The site on Treponema holo-[acyl-carrier-protein] synthase poses a familiar chemical problem: its aromatic and aliphatic side chains lie among arginines, lysines and carboxylates. A binder has to cover the greasy surface without stranding a charge beside it. Every structure and binding outcome here is computed, and nothing has been measured.

Target sequence: MVLGIGVDIVKVQRFNSWIQNRKLVERFFSAEEVKILDSKVGVAQSLAARFAAKEAFGKALGTGIRNFELKEVEVKKDSLGKPFLQVSGAAKKLCETVGVEKIHLSISHEKEYAVAFIVLETA

The starting design, a 94-residue minibinder: SDEEVEELLASEEQEVAEEHKDFLEEYLEELEKMEDTTDSAIDAAGKLHNHVEKNKMDAEDIKRIFHKVLKFVAKKPAIFNLIRNLFKSFMRDQ

Modelled complex:
Amino acid sequence: MVLGIGVDIVKVQRFNSWIQNRKLVERFFSAEEVKILDSKVGVAQSLAARFAAKEAFGKALGTGIRNFELKEVEVKKDSLGKPFLQVSGAAKKLCETVGVEKIHLSISHEKEYAVAFIVLETA
Amino acid sequence: SDEEVEELLASEEQEVAEEHKDFLEEYLEELEKMEDTTDSAIDAAGKLHNHVEKNKMDAEDIKRIFHKVLKFVAKKPAIFNLIRNLFKSFMRDQ
Repeated sequence: MVLGIGVDIVKVQRFNSWIQNRKLVERFFSAEEVKILDSKVGVAQSLAARFAAKEAFGKALGTGIRNFELKEVEVKKDSLGKPFLQVSGAAKKLCETVGVEKIHLSISHEKEYAVAFIVLETA
Repeated sequence: SDEEVEELLASEEQEVAEEHKDFLEEYLEELEKMEDTTDSAIDAAGKLHNHVEKNKMDAEDIKRIFHKVLKFVAKKPAIFNLIRNLFKSFMRDQ
């Protein structure tokens, strides 16, 4: 059963000034995600996609990004390179309270925009 | 913490230090013109973060400026929620 869906779109260029400020990125991205700043290609696109995923997750819960920190919602990649969400802290507790058993993530991006789509499932 | 945010918003607003008044006035004018979108929130959070860090603002100065900003954008939830998240991050540093 679907508990909620969320979508968010982010303009990649919004992160152009962020990629020069590691402390700013550290406020909203997990320590693992911050390692993206060490890449030479696609940094702003990757940050934009991950930010869109975090926002879409909040929309899918119906709360927005209230009651959890954005870094608690981490975008990871599996062995095939497919992105997925891993939640911790308050975000994890919210999922448990709501009864979220599966979180589905799809990301698409081009030069100018990143979009993320979240589906929250229960049993 | 969300409790710190609620405590701040319940308290009496206090004036920001003189060296921050020009920034705050200009910043609020920009926020007023912004559409309440994720893009606007990203720009707003980045600019406020950079001012706080550049000026090495202490906990009291941070509370005063965030109180003014959060009250000002209370009806713009995308901006409000990200600024609220930023405030919580700064308070963890203290």

The binder engages through two helices. On helix 3, T38 hydrogen-bonds to target D8, I42 nestles against target R14, F15, W18 and F51, and H49 and E53 meet target K23 and R27. On helix 5, L82 and L86 cover target F28, while S89, F90 and D93 gather around target R27.

Each mutant is built on, and compared with, the best design so far, which I call the template. Substitutions are always in the binder.

## Mutant 1

Given E25D/A78V/K88V, the mutant is expected to surpass the starting design in binding the target. Positions 25 and 78 make no steady contact before or after, and valine gives up K88's slight brush with target F68 and E69. Elsewhere, binder D2 and N85 gain hydrogen bonds to the target backbone at N67 and L70 respectively, and L86 reaches target R27, so the benefit may be indirect. This becomes the template.

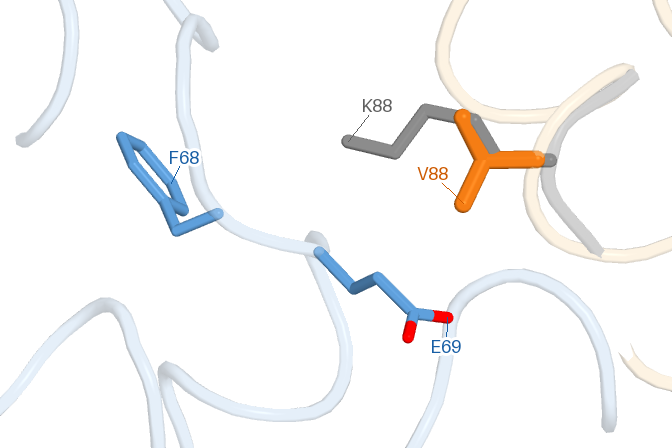
K88V beside target F68 and E69, with the old side chain gray, the new one orange and the target's residues blue. In every panel, a dashed line is a polar contact in that particular model; a bond that most other predictions lack is treated as absent in the text.

## Mutant 2

Within helix 5, N81G/N85D increases the predicted affinity. N81 lay against target I65; glycine instead makes a backbone hydrogen bond to target R66, while binder P77 and F80 take over I65. D85 keeps the hydrogen bond to the target's L70 backbone, loses that to F68, and adds contact with F28 and a salt bridge to R66. Less bulk and a complementary charge plausibly suit this loop, though their effects cannot be separated. Both go into the template.

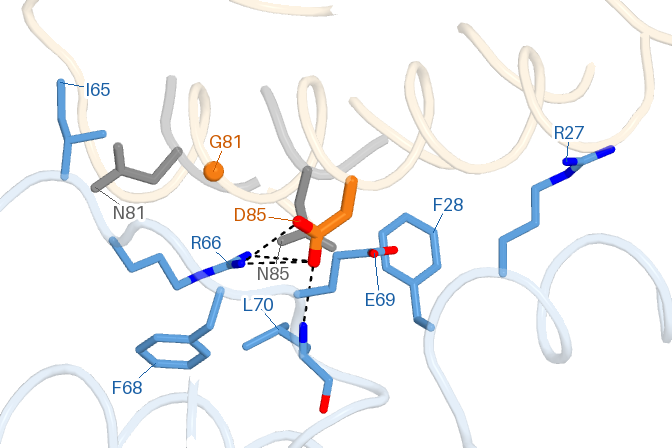
N81G/N85D with target F28, I65, R66, F68, E69 and L70.

## Mutant 3

P77F/D93W is probably a severe impairment. The prediction no longer places the binder reliably. In the template, P77 rests on target I65 and D93 pairs with target R27; the aromatic replacements remove that charge pair and may be too bulky.

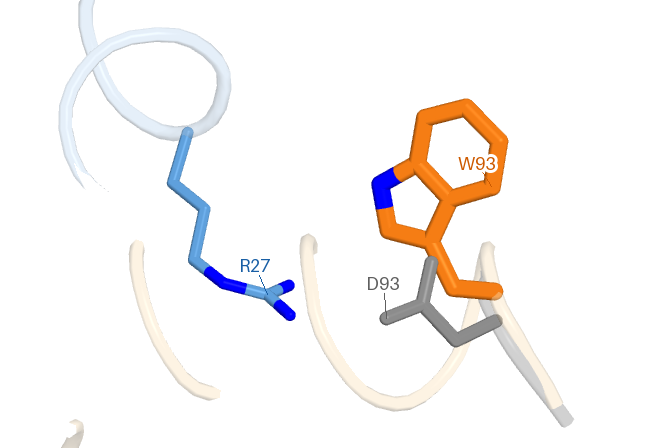
D93W beside target R27, with the mutant laid onto the template's pose.

## Mutant 4

With L82F/L86F, the modelled hold on the target is far looser. No dependable binding mode emerges. L82 had fitted against target F28, F51 and L70, and L86 against target R27 and F28. Phenylalanine is just as hydrophobic, so I suspect the rigid rings lack room.

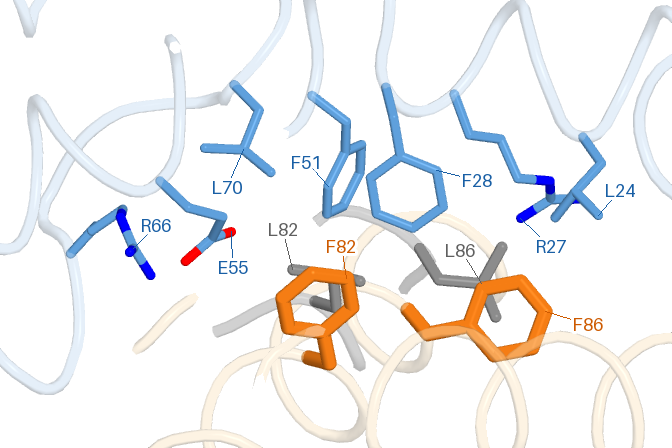
L82F/L86F among target R27, F28, F51 and L70.

## Mutant 5

The I42F/D43E mutant, modelled with the target, appears to be a much weaker binder. F42 keeps the isoleucine's partners and adds target V10; E43 keeps the salt bridge to target R14 but no longer lies along it. Nearby, binder T38 loses target V10, D39 its hydrogen bond to the target's K11 backbone, and A45 target F28. The larger side chains may be levering helix 3 out of position.

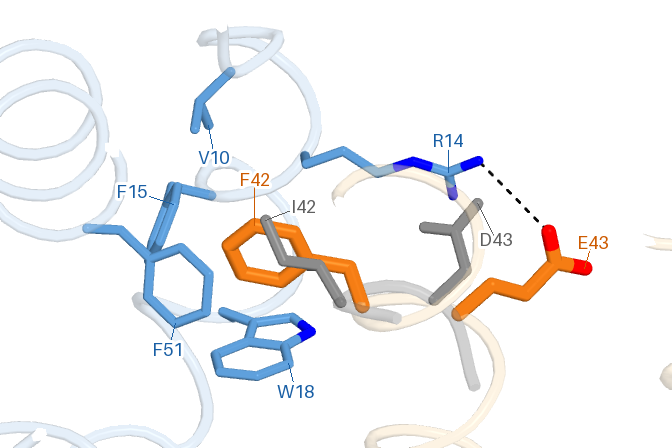
I42F/D43E with target V10, R14, F15, W18 and F51.

## Mutant 6

H49N/D85Q is expected to fall short of the template. N49 still touches target L24 and hydrogen-bonds to R27, but loses the histidine's packing against K23 and R27. Q85 hydrogen-bonds to the backbone of target F68 and L70 while giving up F28 and the R66 salt bridge. Binder E53 also loses its bridge to target K23. Any of these losses could contribute.

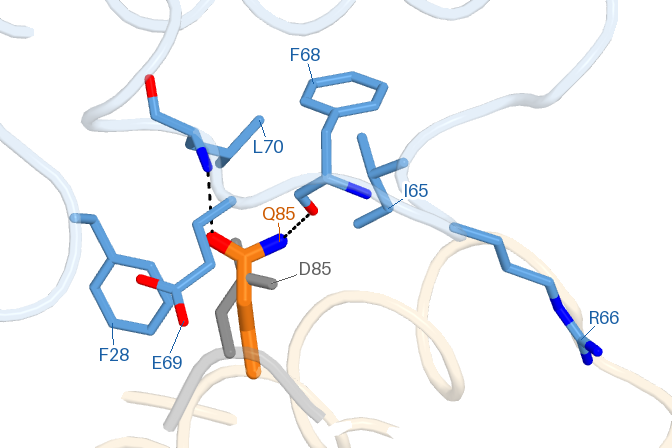
D85Q with target F28, R66, F68, E69 and L70.

## Mutant 7

D2E/L86V decreases the predicted affinity. Position 2 only grazes target N67 with either acid. V86 still reaches target F28 but, unlike leucine, not R27, and the bridge from binder E53 to target K23 goes too. The shortened side chain at 86 seems the likelier cause.

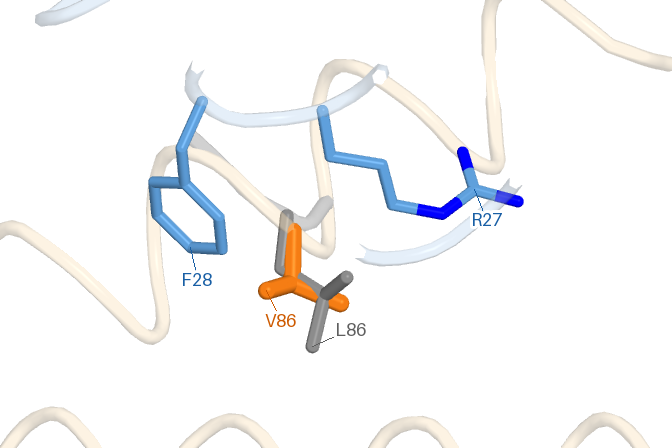
L86V beside target R27 and F28.

## Mutant 8

T38E/I42M/R92K is a probable impairment, and a large one. T38 hydrogen-bonded to target D8 and touched V10, F51 and E55; glutamate puts a negative charge beside both D8 and E55. M42 retains the isoleucine's partners and adds a backbone hydrogen bond to target W18, and K92 retains the bridge to target E69. Repulsion at 38 is my leading suspect.

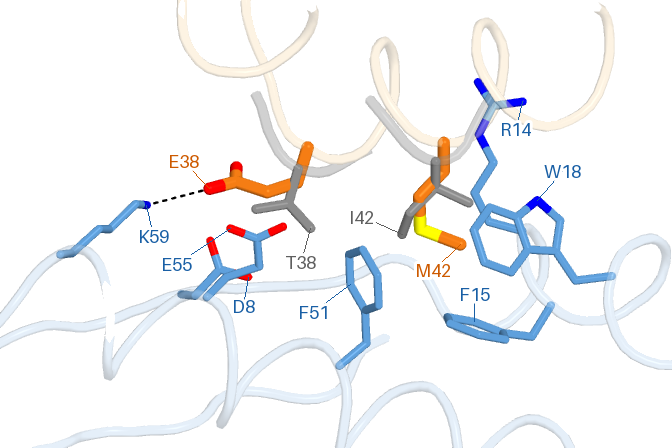
T38E/I42M among target D8, R14, F15, W18, F51 and E55.

## Mutant 9

With H49D/L82V, the predicted grip is tighter. The histidine lay against target K23, L24 and R27, hydrogen-bonding to the last. Aspartate keeps L24, forms a salt bridge with R27 and takes over a hydrogen bond to target N21 from binder N50. V82 lets go of target L70 but still covers F28 and F51. An acid suits this basic patch, and valine may seat more easily, but neither is tested alone. This is the new template.

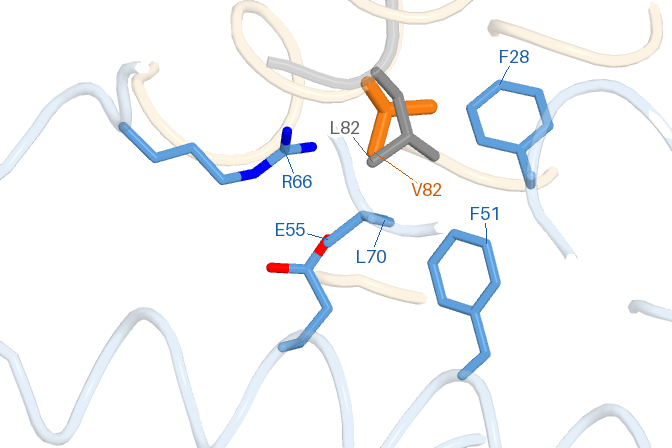
L82V with target F28, F51 and L70.

## Mutant 10

In the model, T38R/D43E looks like a far weaker binder. Its position on the target becomes uncertain. Arginine might seem a match for target D8 and E55, but is probably too long for the niche threonine fills. D43E, opposite target R14, also featured in mutant 5 and may share the blame.

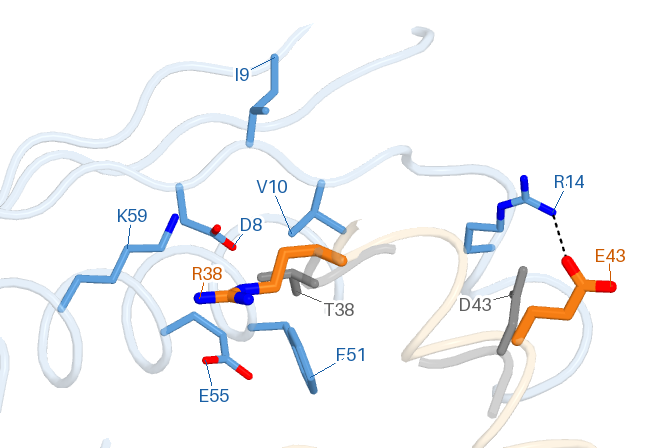
T38R/D43E near target D8, V10, R14, F51 and E55.

## Mutant 11

Given R84D/D85R/S89H, binding is expected to fall far below the template's. No trustworthy complex is obtained. R84D should relieve a like-charge approach to target R66, but D85R swaps R66's salt-bridge partner for another positive charge. S89H also puts a ring where a small hydroxyl hydrogen-bonded to target R27.

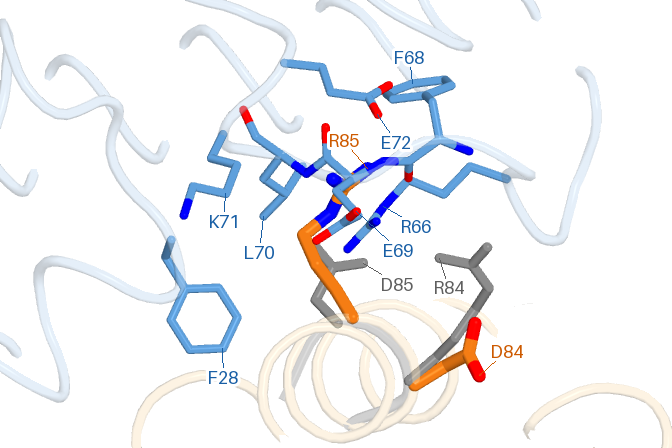
R84D/D85R laid onto the template's pose, near target F28, R66, E69 and L70.

## Mutant 12

R84L/D85W/V88L sharply decreases the computed affinity. The binder again finds no well-defined seat. R84 sat near target R66 and V88 only skimmed target E69, whereas D85 was closely engaged with target F28, R66, E69 and L70. An indole there seems the hardest of these substitutions to accommodate.

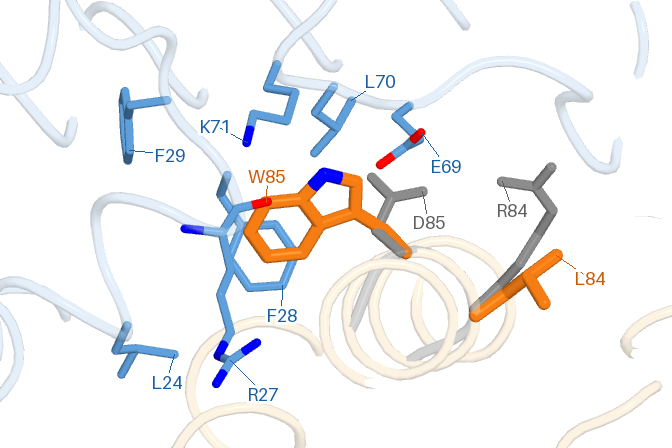
D85W/R84L laid onto the template's pose, near target R27, F28, E69 and L70.

## Mutant 13

P77A/R92E probably does great harm to binding. The docking is too uncertain to read contacts from. Alanine removes the proline ring that met target I65, and glutamate would confront target E69, arginine's former salt-bridge partner, with a like charge. Any attraction to nearby target K71 seems not to compensate.

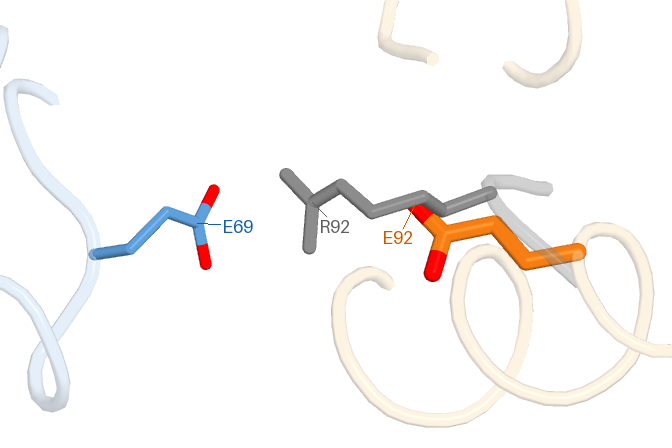
R92E beside target E69.

## Mutant 14

With V82L/V88K/R92K, the hold is predicted to loosen. L82 touches target F28 and F51, as valine did, and both lysines bridge to target E69. Yet binder D39 loses its bridge to target R14, A45 its contact with target F28, and D85 its contact with E69. The local contacts do not explain the decline; a slight shift of the whole binder might.

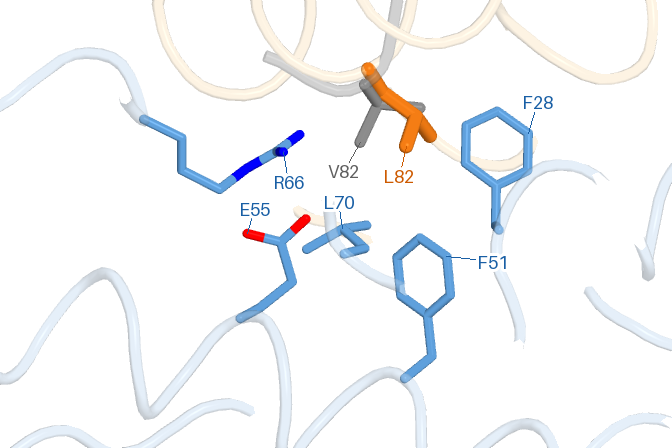
V82L with target F28, F51 and L70.

## Mutant 15

T38Y/R92Y comes out of the modelling as a much poorer binder. No convincing pose survives. Tyrosine keeps a hydroxyl at 38, but on a ring probably too large for the space by target D8, V10, F51 and E55. At 92 it removes the charge that paired with target E69.

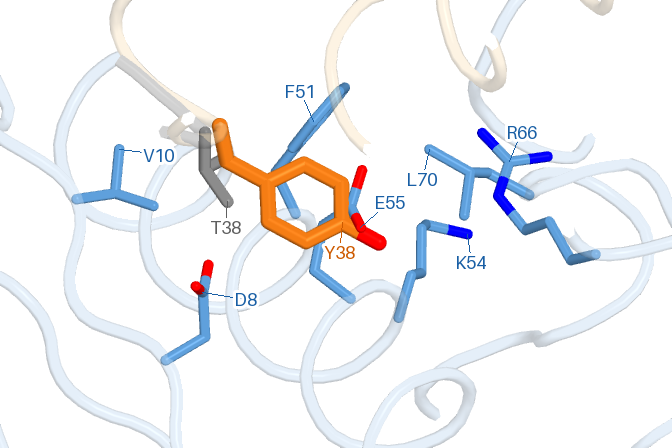
T38Y laid onto the template's pose, among target D8, V10, F51 and E55.

## Mutant 16

D43G/E53N is expected roughly to equal the template. D43's salt bridge to target R14 and E53's to target K23 and R27 give way to glancing contacts, and binder D39 loses its bridge to R14 as well. These pairs apparently contribute little net binding, perhaps because water competes for them. The template stays unchanged.

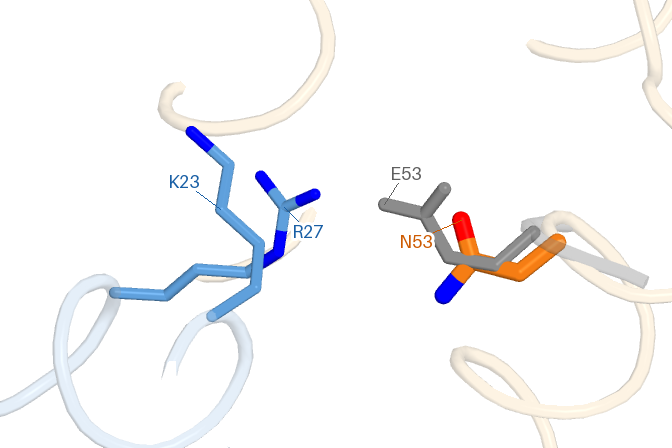
E53N beside target K23 and R27.

## Mutant 17

T38V/D49I greatly decreases the predicted affinity. The model cannot settle on a placement. Valine has threonine's shape but cannot hydrogen-bond to target D8, and isoleucine offers nothing polar to target N21 or R27. Either could leave polar groups on the target covered and unsatisfied.

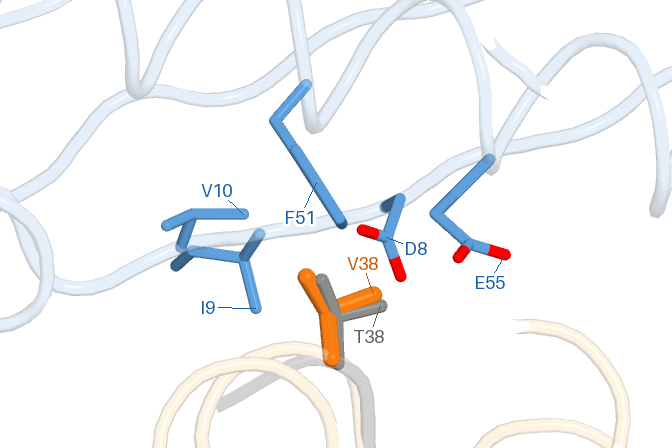
T38V laid onto the template's pose, with target D8, V10, F51 and E55.

## Mutant 18

E53W/V88K is likely to be a major impairment. The binding geometry is left unresolved. E53's bridges to target K23 and R27 seemed dispensable in mutant 16, and lysine at 88, beside target E69, was compatible with a defined pose in mutant 14. That points, tentatively, to tryptophan's bulk.

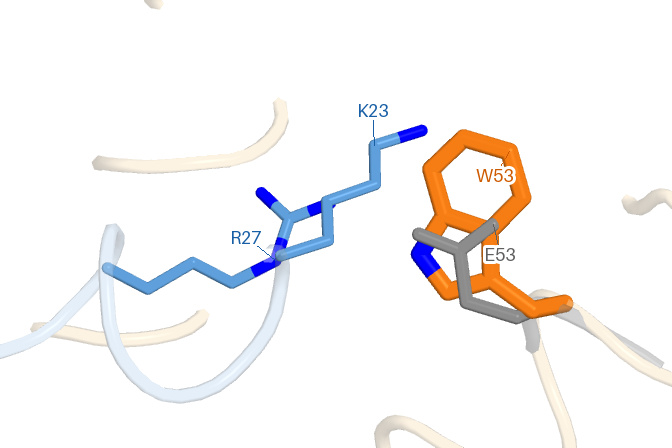
E53W laid onto the template's pose, beside target K23 and R27.

## Mutant 19

With D49H/V52I/D85N, the modelled hold is neither appreciably tighter nor looser. H49 trades the salt bridge to target R27 for a hydrogen bond and packing against K23 and R27, while binder N50 regains target N21. N85 loses the bridge to target R66 but hydrogen-bonds to the backbone of R27 and L70. Position 52 stays out of contact. Neutral polar contacts can apparently stand in for these charges. The template is retained.

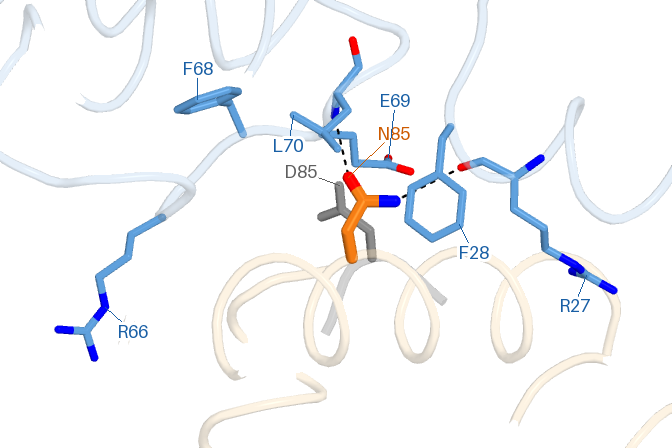
D85N with target R27, F28, R66, E69 and L70.

## What the target asks for

The best design is mutant 9, which carries E25D/H49D/A78V/N81G/L82V/N85D/K88V. It is predicted to bind far better than the starting design, with a confidently modelled interface.

Final sequence: SDEEVEELLASEEQEVAEEHKDFLDEYLEELEKMEDTTDSAIDAAGKLDNHVEKNKMDAEDIKRIFHKVLKFVAKKPVIFGVIRDLFVSFMRDQ

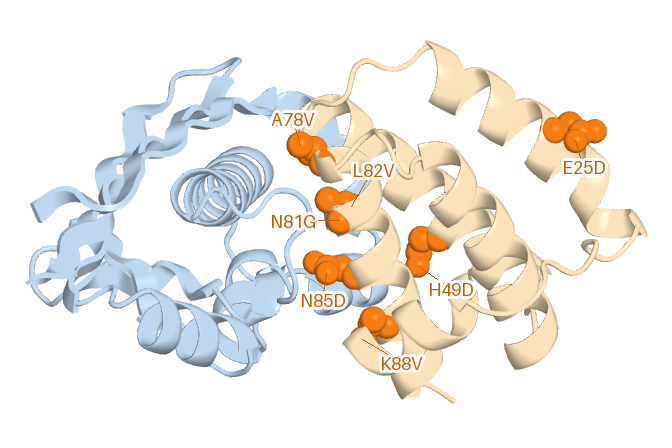
The whole final complex, with the target pale blue, the binder pale orange and side chains that differ from the start as orange spheres.

Since substitutions always came in groups, preferences at single positions are inferences. On helix 3, the predictions favor a small hydroxyl-bearing residue at 38, where threonine bonds to target D8; every mutant replacing it fares far worse. They favor isoleucine at 42 against target F15, W18 and F51, and a polar partner for target R27 at 49, either aspartate or histidine.

On helix 5, they favor proline at 77 against target I65, glycine at 81 by target R66, and moderate aliphatic side chains over target F28: valine at 82 and leucine at 86. Position 85 suits a short aspartate or asparagine that can bond to the target's L70 backbone. Arginine at 92 facing target E69, and S89, F90 and D93 around target R27, are best kept.

The salt bridges from binder 43 and 53 look expendable, but the predictions give no support to enlarging those residues. Above all, they argue against new aromatic bulk at the interface, like charges facing target D8, E55, R66 or E69, and purely hydrophobic replacements for the hydrogen-bonding residues at 38 and 49.